# Designing a helical binder for a YCII-related protein

A proline, its ring exposed on the side of a helix, marks the binding site on this target, a bacterial YCII-related domain-containing protein. The binder is a 92-residue miniprotein. All structures and effects on binding described here come from a prediction model, not from laboratory experiments.

Target sequence: MKHFLVEITYTRPFEEIAPIVPQHRAFLQEGYDRGWLLMSGPMNPRIGGIVIARAEREELLRNYFSRDPYALHHMASYRFLEFDPVKYQPFLDEWITKE

Starting binder: SDEELDRLFRQLRSLLEEAEDTDDEDRREQLYQQIADVFLRLADEIDELEREGSAEALRAAAEALARLTEAAARYIRIREEFEREERRRRSQ

A model of the two together, with the target as the first chain:
């Protein structure tokens, strides 16, 4: 199991992003329900968003996010930053160590 | 809440109607910002319903998302129609 920070960066004005936000959040809810996502939210300032995720391989996560409404409408770019969570709060142990 | 959802959808409908009818570019840009804010607030309401997690709340969230998806399509069409009209006016 690998861990990622997914950096989402808007490539269109926010007025074009806003109507798609509900669909994007529903898309993320599917990932939460499947146990792939830990937390997510918009950046401050709101130039995009951050998602904390896990997957066996980066390719699986890229395939999932290729169906993001933001990606389908060509209004965001994605960067997948793999990291090793060597230090974390104890209540996250199951998330971090789950195979 | 149901009351908050109803208010926000009424507001969204009213803003979309005004955006479709106005000839004032400055007013239209103001409306676009207000419409964006309402979409964000409705997304927050749907997230709250999903967090509640009851069968009733999840049905309400799904219904709201369907209405918002239709509203997003309407909004995109309104913006596209005004872009076409702007081009036509400048070519005359």
């Amino acid at each position: 199991m690998k861990h990622f920070l997914v950096e989402i960066t808007y490539t269109r004005p926010f007025e074009e992003i806003a109507p798609i936000v509900p669909q994007h959040r529903a898309f993320l809810q599917e990932g939460y329900d499947r146990g792939w996502l830990l937390m997510s939210g918009p950046m401050n300032p709101r130039i995009g968003g951050i998602v904390i995720a896990r997957a066996e391989r980066e390719e699986l996560l890229r395939n999932y996010f290729s169906r993001d409404p933001y990606a389908l409408h060509h209004m965001a770019s994605y960067r997948f930053l793999e990291f090793d969570p060597v230090k974390y709060q104890p209540f996250l142990d199951e998330w971090i160590t789950k195979e | 809440s149901d009351e908050e959802l109803d208010r926000l959808f009424r507001q969204l409908r009213s803003l979309l109607e005004e955006a479709e009818d106005t000839d004032d570019e400055d007013r239209r840009e103001q409306l676009y910002q207000q419409i964006a804010d309402v979409f964000l607030r409705l997304a927050d309401e749907i997230d709250e319903l999903e967090r509640e997690g009851s069968a009733e709340a999840l049905r309400a969230a799904a219904e709201a998302l369907a209405r918002l998806t239709e509203a997003a399509a309407r909004y995109i069409r309104i913006r596209e129609e005004f872009e076409r009209e702007e081009r036509r006016r400048r070519s005359q």

That proline is target P19, and the binder meets the surface around it with helices 2 and 3. Every mutation is in the binder, and each design is compared with the parent sequence, the best one found up to that point.

## The face of helix 2 and its surroundings

What does F39→V + L40→V + A43→I + D44→Q do? It is predicted to be severely damaging. In the parent, F39 covers target A18 and P19, L40 touches target F14, V21 and R46, A43 sits against target P22 and R25, and D44 forms a salt bridge with that arginine. The mutant has no reliable pose, perhaps because reshaped packing and a lost charge together spoil the fit.

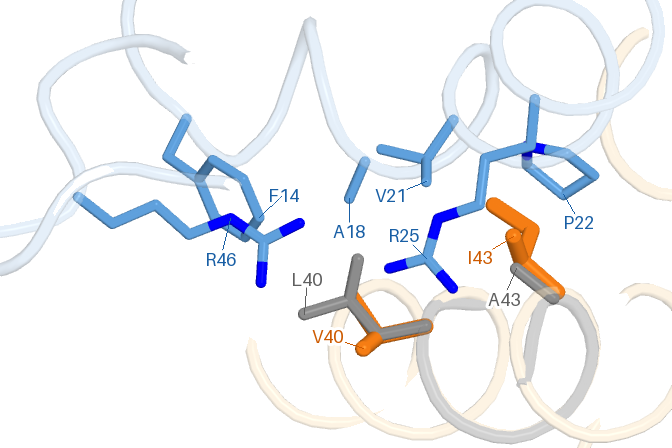
A43→I and L40→V overlaid on the parent's pose near target F14, V21, P22 and R25, with old side chains gray, new ones orange and target residues blue. Each close-up shows one of several predicted models, with close polar atoms joined by dashes; only those that persist from model to model count as bonds in the text.

How does T69→G + E80→R fare? The pair is predicted to impair binding. Position 69 only grazes target Q23 before and after, and position 80 has no lasting contact either way. Glycine may loosen helix 3, but the contacts offer no explanation.

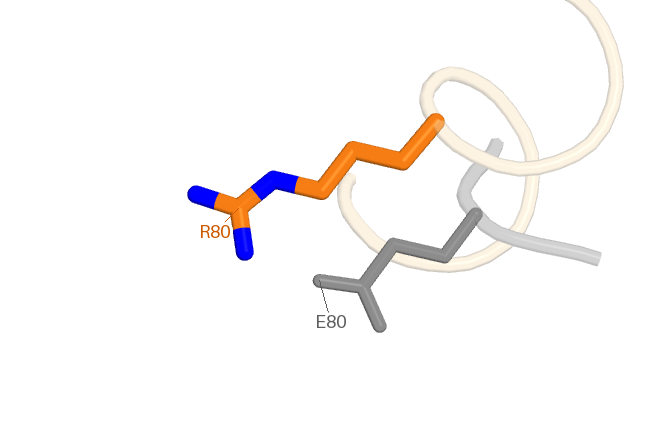
E80→R, with no target residue close enough to draw.

What follows from A36→Q + L40→S + D47→Q + R79→Q? Binding is predicted to be greatly impaired, and the binder cannot be placed with confidence. A36 only brushes target F14 and A18, so the likelier costs are the loss of L40's nonpolar bulk and of two salt bridges, D47 to target R25 and R79 to target E16.

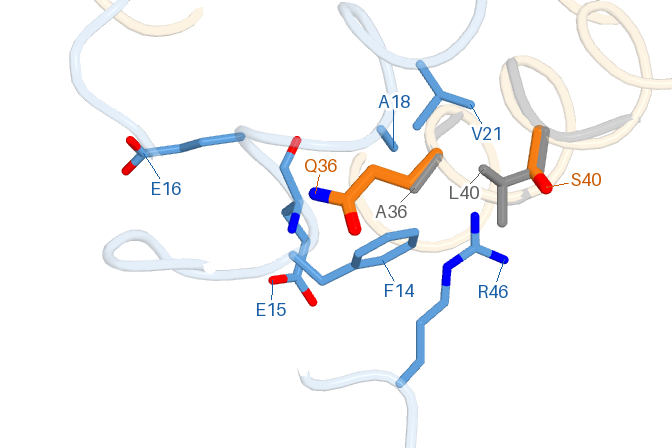
L40→S and A36→Q overlaid on the parent's pose near target F14, A18, V21 and R46.

## Where helices 2 and 3 flank the target helix

What is the effect of D47→E + E50→Q + A72→E? It is predicted to be highly damaging. E72 keeps the alanine's contact with target P19 and adds a hydrogen bond to target Q23. However, E47 loses the salt bridge to target R25, and Q50 no longer rests on target Q29. Keeping a charge does not guarantee keeping its pairing.

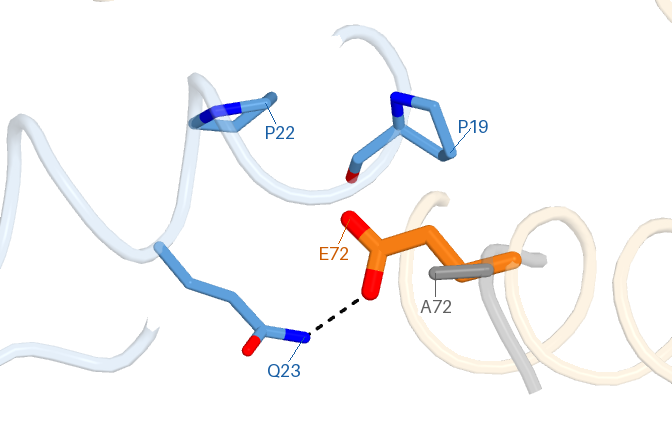
A72→E beside target P19, P22 and Q23.

What about D37→E + T69→G? This design is predicted to impair binding. Position 37 stays clear of the target and position 69 still skims target Q23, while binder E29 now lies near the like-charged target E15. Either that repulsion or the glycine could contribute.

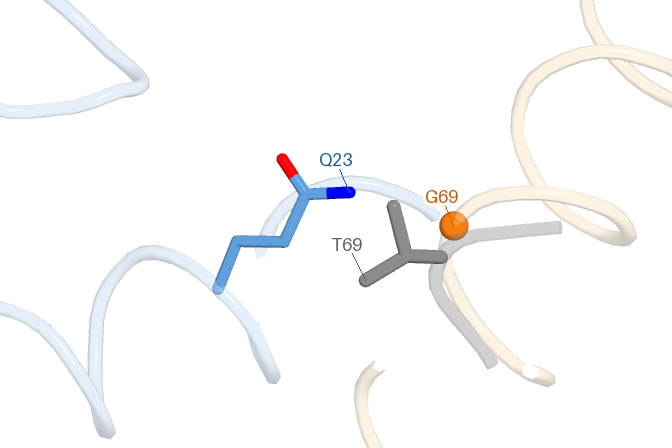
T69→G beside target Q23.

How does A36→V + L40→Q + A43→I + D47→S compare? It is predicted to be very damaging, with no dependable pose. A polar group replaces the leucine at target F14 and V21, isoleucine may crowd target P22, and serine cannot replace D47's charge at target R25. Their effects cannot be separated.

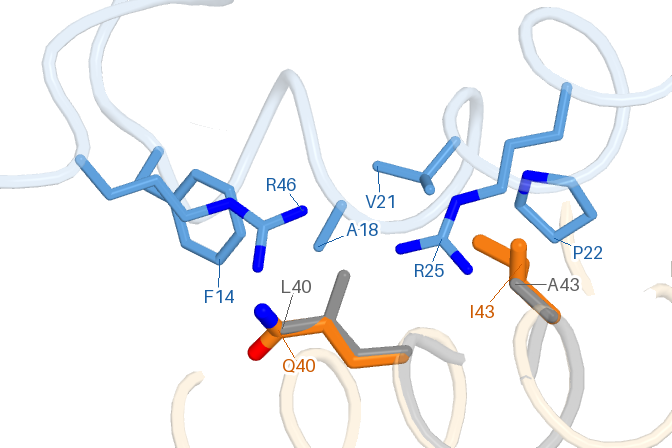
A43→I and L40→Q overlaid on the parent's pose near target F14, V21, P22 and R25.

What happens with F39→Y + D47→N + L65→F + R79→S? Binding is predicted to be sharply impaired, leaving the pose uncertain. The design adds a hydroxyl to the ring over target A18 and P19, enlarges the residue against target P22, Q23 and A26, and removes the charges paired with target R25 and E16. Any of these could be responsible.

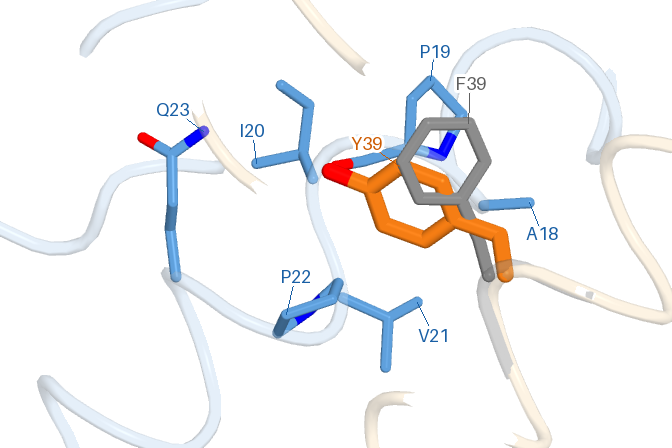
F39→Y overlaid on the parent's pose near target A18, P19 and P22.

Where does D26→A + L40→E + E50→R + R79→K lead? It is predicted to be damaging. E40 trades packing on target F14 and V21 for a salt bridge with target R46, probably a poor exchange, and K79 loses the bridge to target E16. R50 reaches target A26 as well as Q29, while binder L65 loses target A26 and D47 gains packing on target R25. Position 26 of the binder stays out of contact.

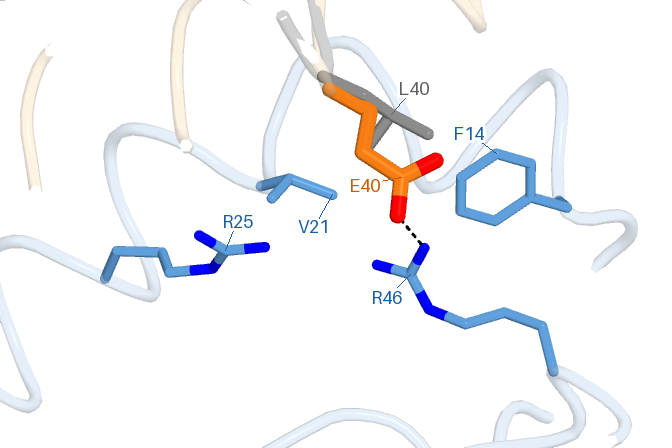
L40→E among target F14, V21, R25 and R46.

## Along helix 3 and across to helix 2

What does Y32→F + T69→G + Y75→A + E80→R bring? It is predicted to be advantageous and becomes the parent sequence. Position 32 still grazes target E15, and A75 touches target P19 as the tyrosine did. R80 now forms a salt bridge with target E16, despite lying near target R12. Elsewhere, A43 gains target V21, I76 gains target I20, and E83 pairs with target R12.

Since T69→G + E80→R alone fared worse, the difference involves position 32, position 75 or both. Removing the bulky tyrosine plausibly lets helix 3 settle closer.

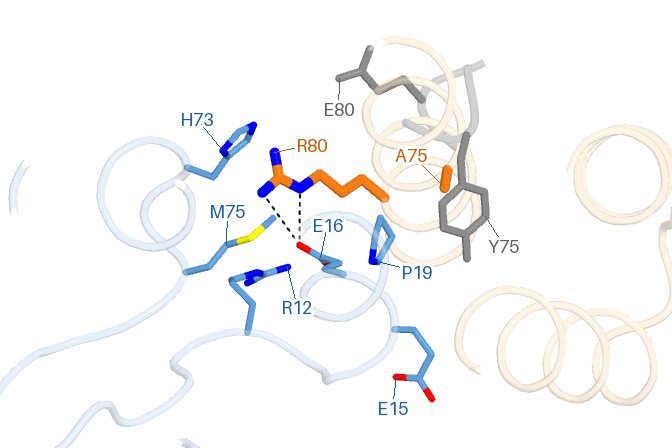
Y75→A and E80→R near target R12, E16 and P19.

What comes of E50→R + L65→V? The pair is predicted to improve binding and is carried forward. R50 extends from target Q29 onto A26, and V65 touches target Q23 and A26, where this parent's leucine touches only A26. A long arginine and a compact valine may share this patch well. E50→R also appeared in an unfavorable design, so its own contribution is unsettled.

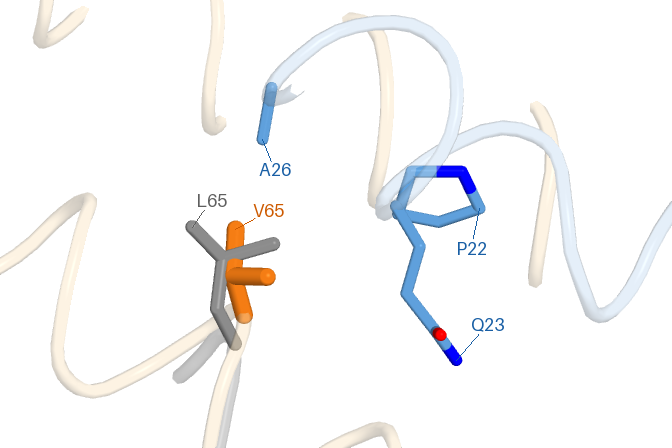
L65→V beside target P22, Q23 and A26.

How does F39→K + I76→V + E83→L perform? It is predicted to be strongly damaging, and no convincing pose emerges. Lysine brings charge to nonpolar target A18 and P19, valine shortens the side chain lying on target P19, I20 and M75, and leucine cannot pair with target R12. Each is a plausible cost.

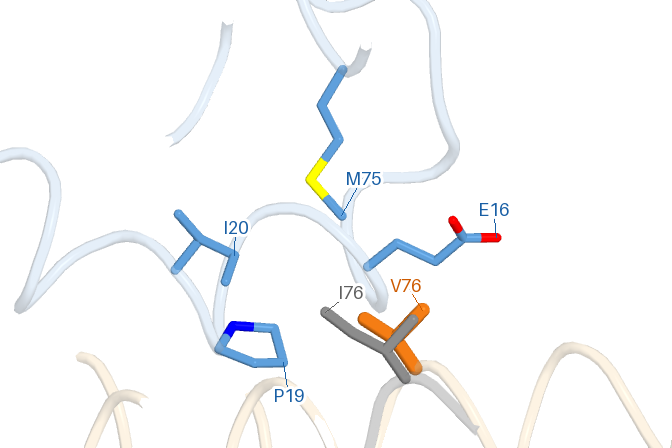
I76→V overlaid on the parent's pose near target P19, I20 and M75.

And F39→M + R50→P + R79→I? These mutations are predicted to impair binding severely, with no trustworthy placement. Methionine lacks the flat ring that covers target A18 and P19, and R79's contact with target E15 is put at risk. Proline removes the arginine lying on target A26 and Q29 and may also distort helix 2.

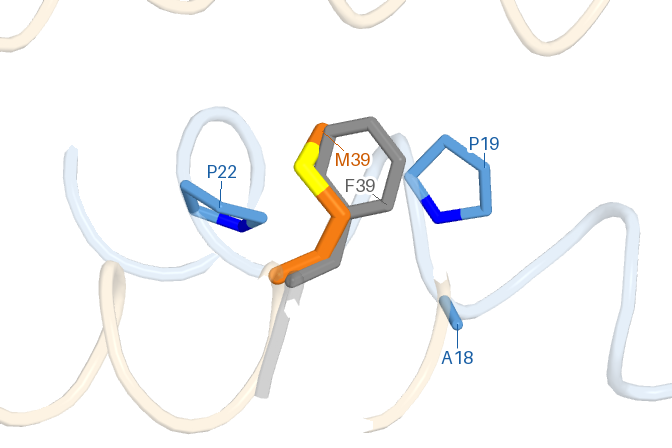
F39→M beside target A18, P19 and P22.

What results from L40→I + A43→P + A72→L + E83→M? The set is predicted to be heavily damaging, and its pose is unresolved. Proline may kink helix 2 where A43 meets target V21, P22 and R25, and leucine may crowd target P19. The design also reshapes the contact with target F14 and removes the charge paired with target R12.

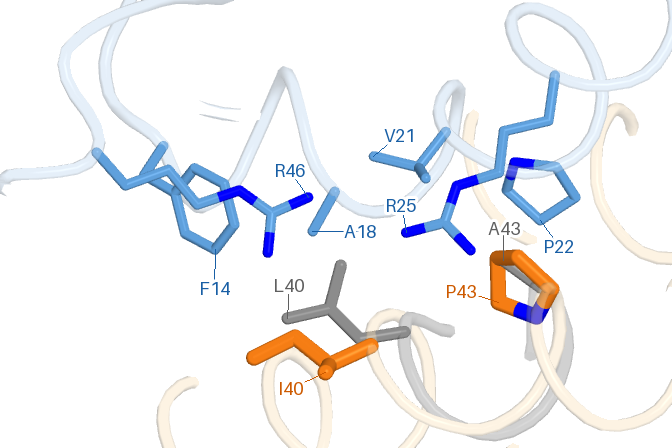
A43→P and L40→I overlaid on the parent's pose near target F14, V21, P22 and R25.

## The rim and neighboring contacts

What does L16→I + A62→E + A73→L change? It is predicted to be advantageous and becomes the parent sequence. None of these binder positions has a persistent target contact beforehand, and afterward only L73 brushes target H73. The contacts explain little, though the binder's own packing may benefit.

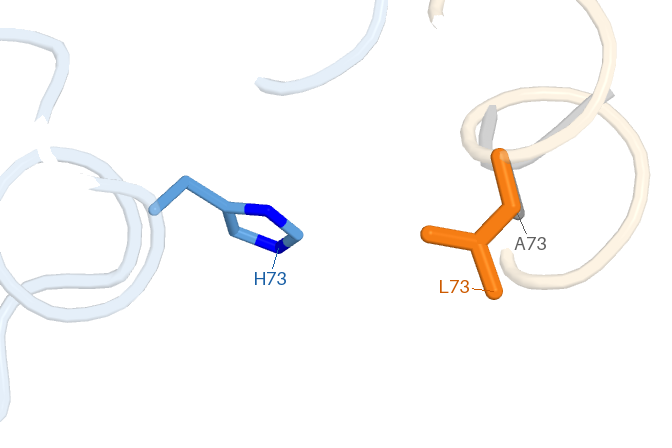
A73→L beside target H73.

What is the outcome of F32→K + F39→M + D47→S? Binding is predicted to be greatly impaired, with no credible pose. F32 now rests on target E15, where lysine might seem a good partner. Any such benefit appears outweighed, possibly by losing the ring over target A18 and P19 and the salt bridge to target R25.

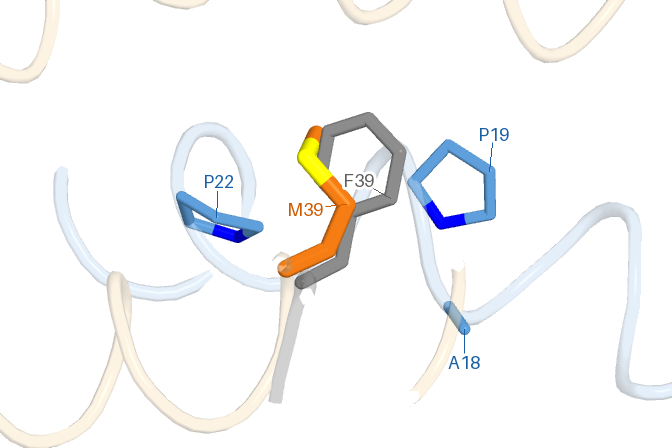
F39→M near target A18, P19 and P22.

How does Q33→R + V65→S turn out? It is predicted to be very damaging. R33 leans on target E15, which the glutamine only grazes, but R79 loses its salt bridge to that residue. S65 gives up valine's contacts with target Q23 and A26. The arginines may compete, and serine may be too small and polar for its patch.

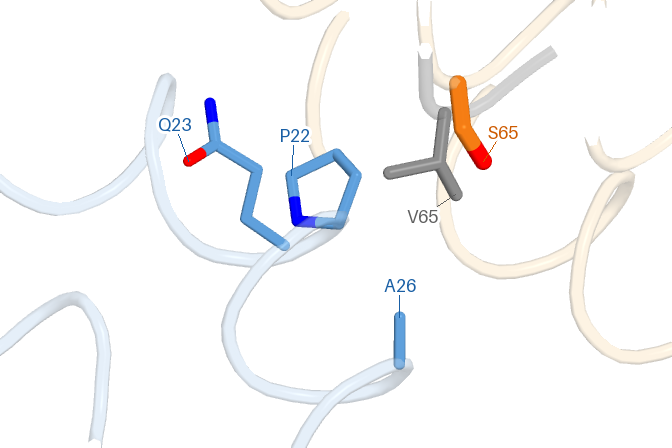
V65→S beside target P22, Q23 and A26.

## What the target asks of a binder

The best design carries L16→I + Y32→F + E50→R + A62→E + L65→V + T69→G + A73→L + Y75→A + E80→R. It is predicted to bind far better than the starting sequence, with a confidently modelled interface.

Final binder: SDEELDRLFRQLRSLIEEAEDTDDEDRREQLFQQIADVFLRLADEIDELRREGSAEALRAAEEAVARLGEAALRAIRIRREFEREERRRRSQ

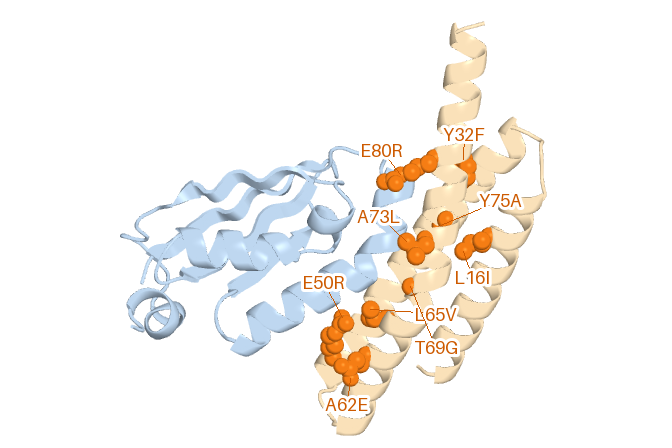
The final complex, with the target pale blue, the binder pale orange and side chains that differ from the start as orange spheres.

The predictions favor a snug nonpolar center. Binder F39 lays an aromatic ring on target A18 and P19, L40 covers target F14 and V21, and L68 meets target P22. Small alanines at 43, 72 and 75 sit against the target's prolines, with I76 reaching target I20 and M75. Compact V65 and long R50 cover the patch around target A26.

Around that center they favor matched charges: D44 and D47 for target R25, R79 and R80 for target E15 and E16, and E83 for target R12.

Every design that replaces F39, L40, A43, D47 or R79 is predicted to bind worse, although mutations always come in groups, so individual blame remains an inference. The predictions argue against polar residues at 40 or 65, extra bulk at 43 or 72, proline in helix 2, and giving up established contacts for a single new polar one.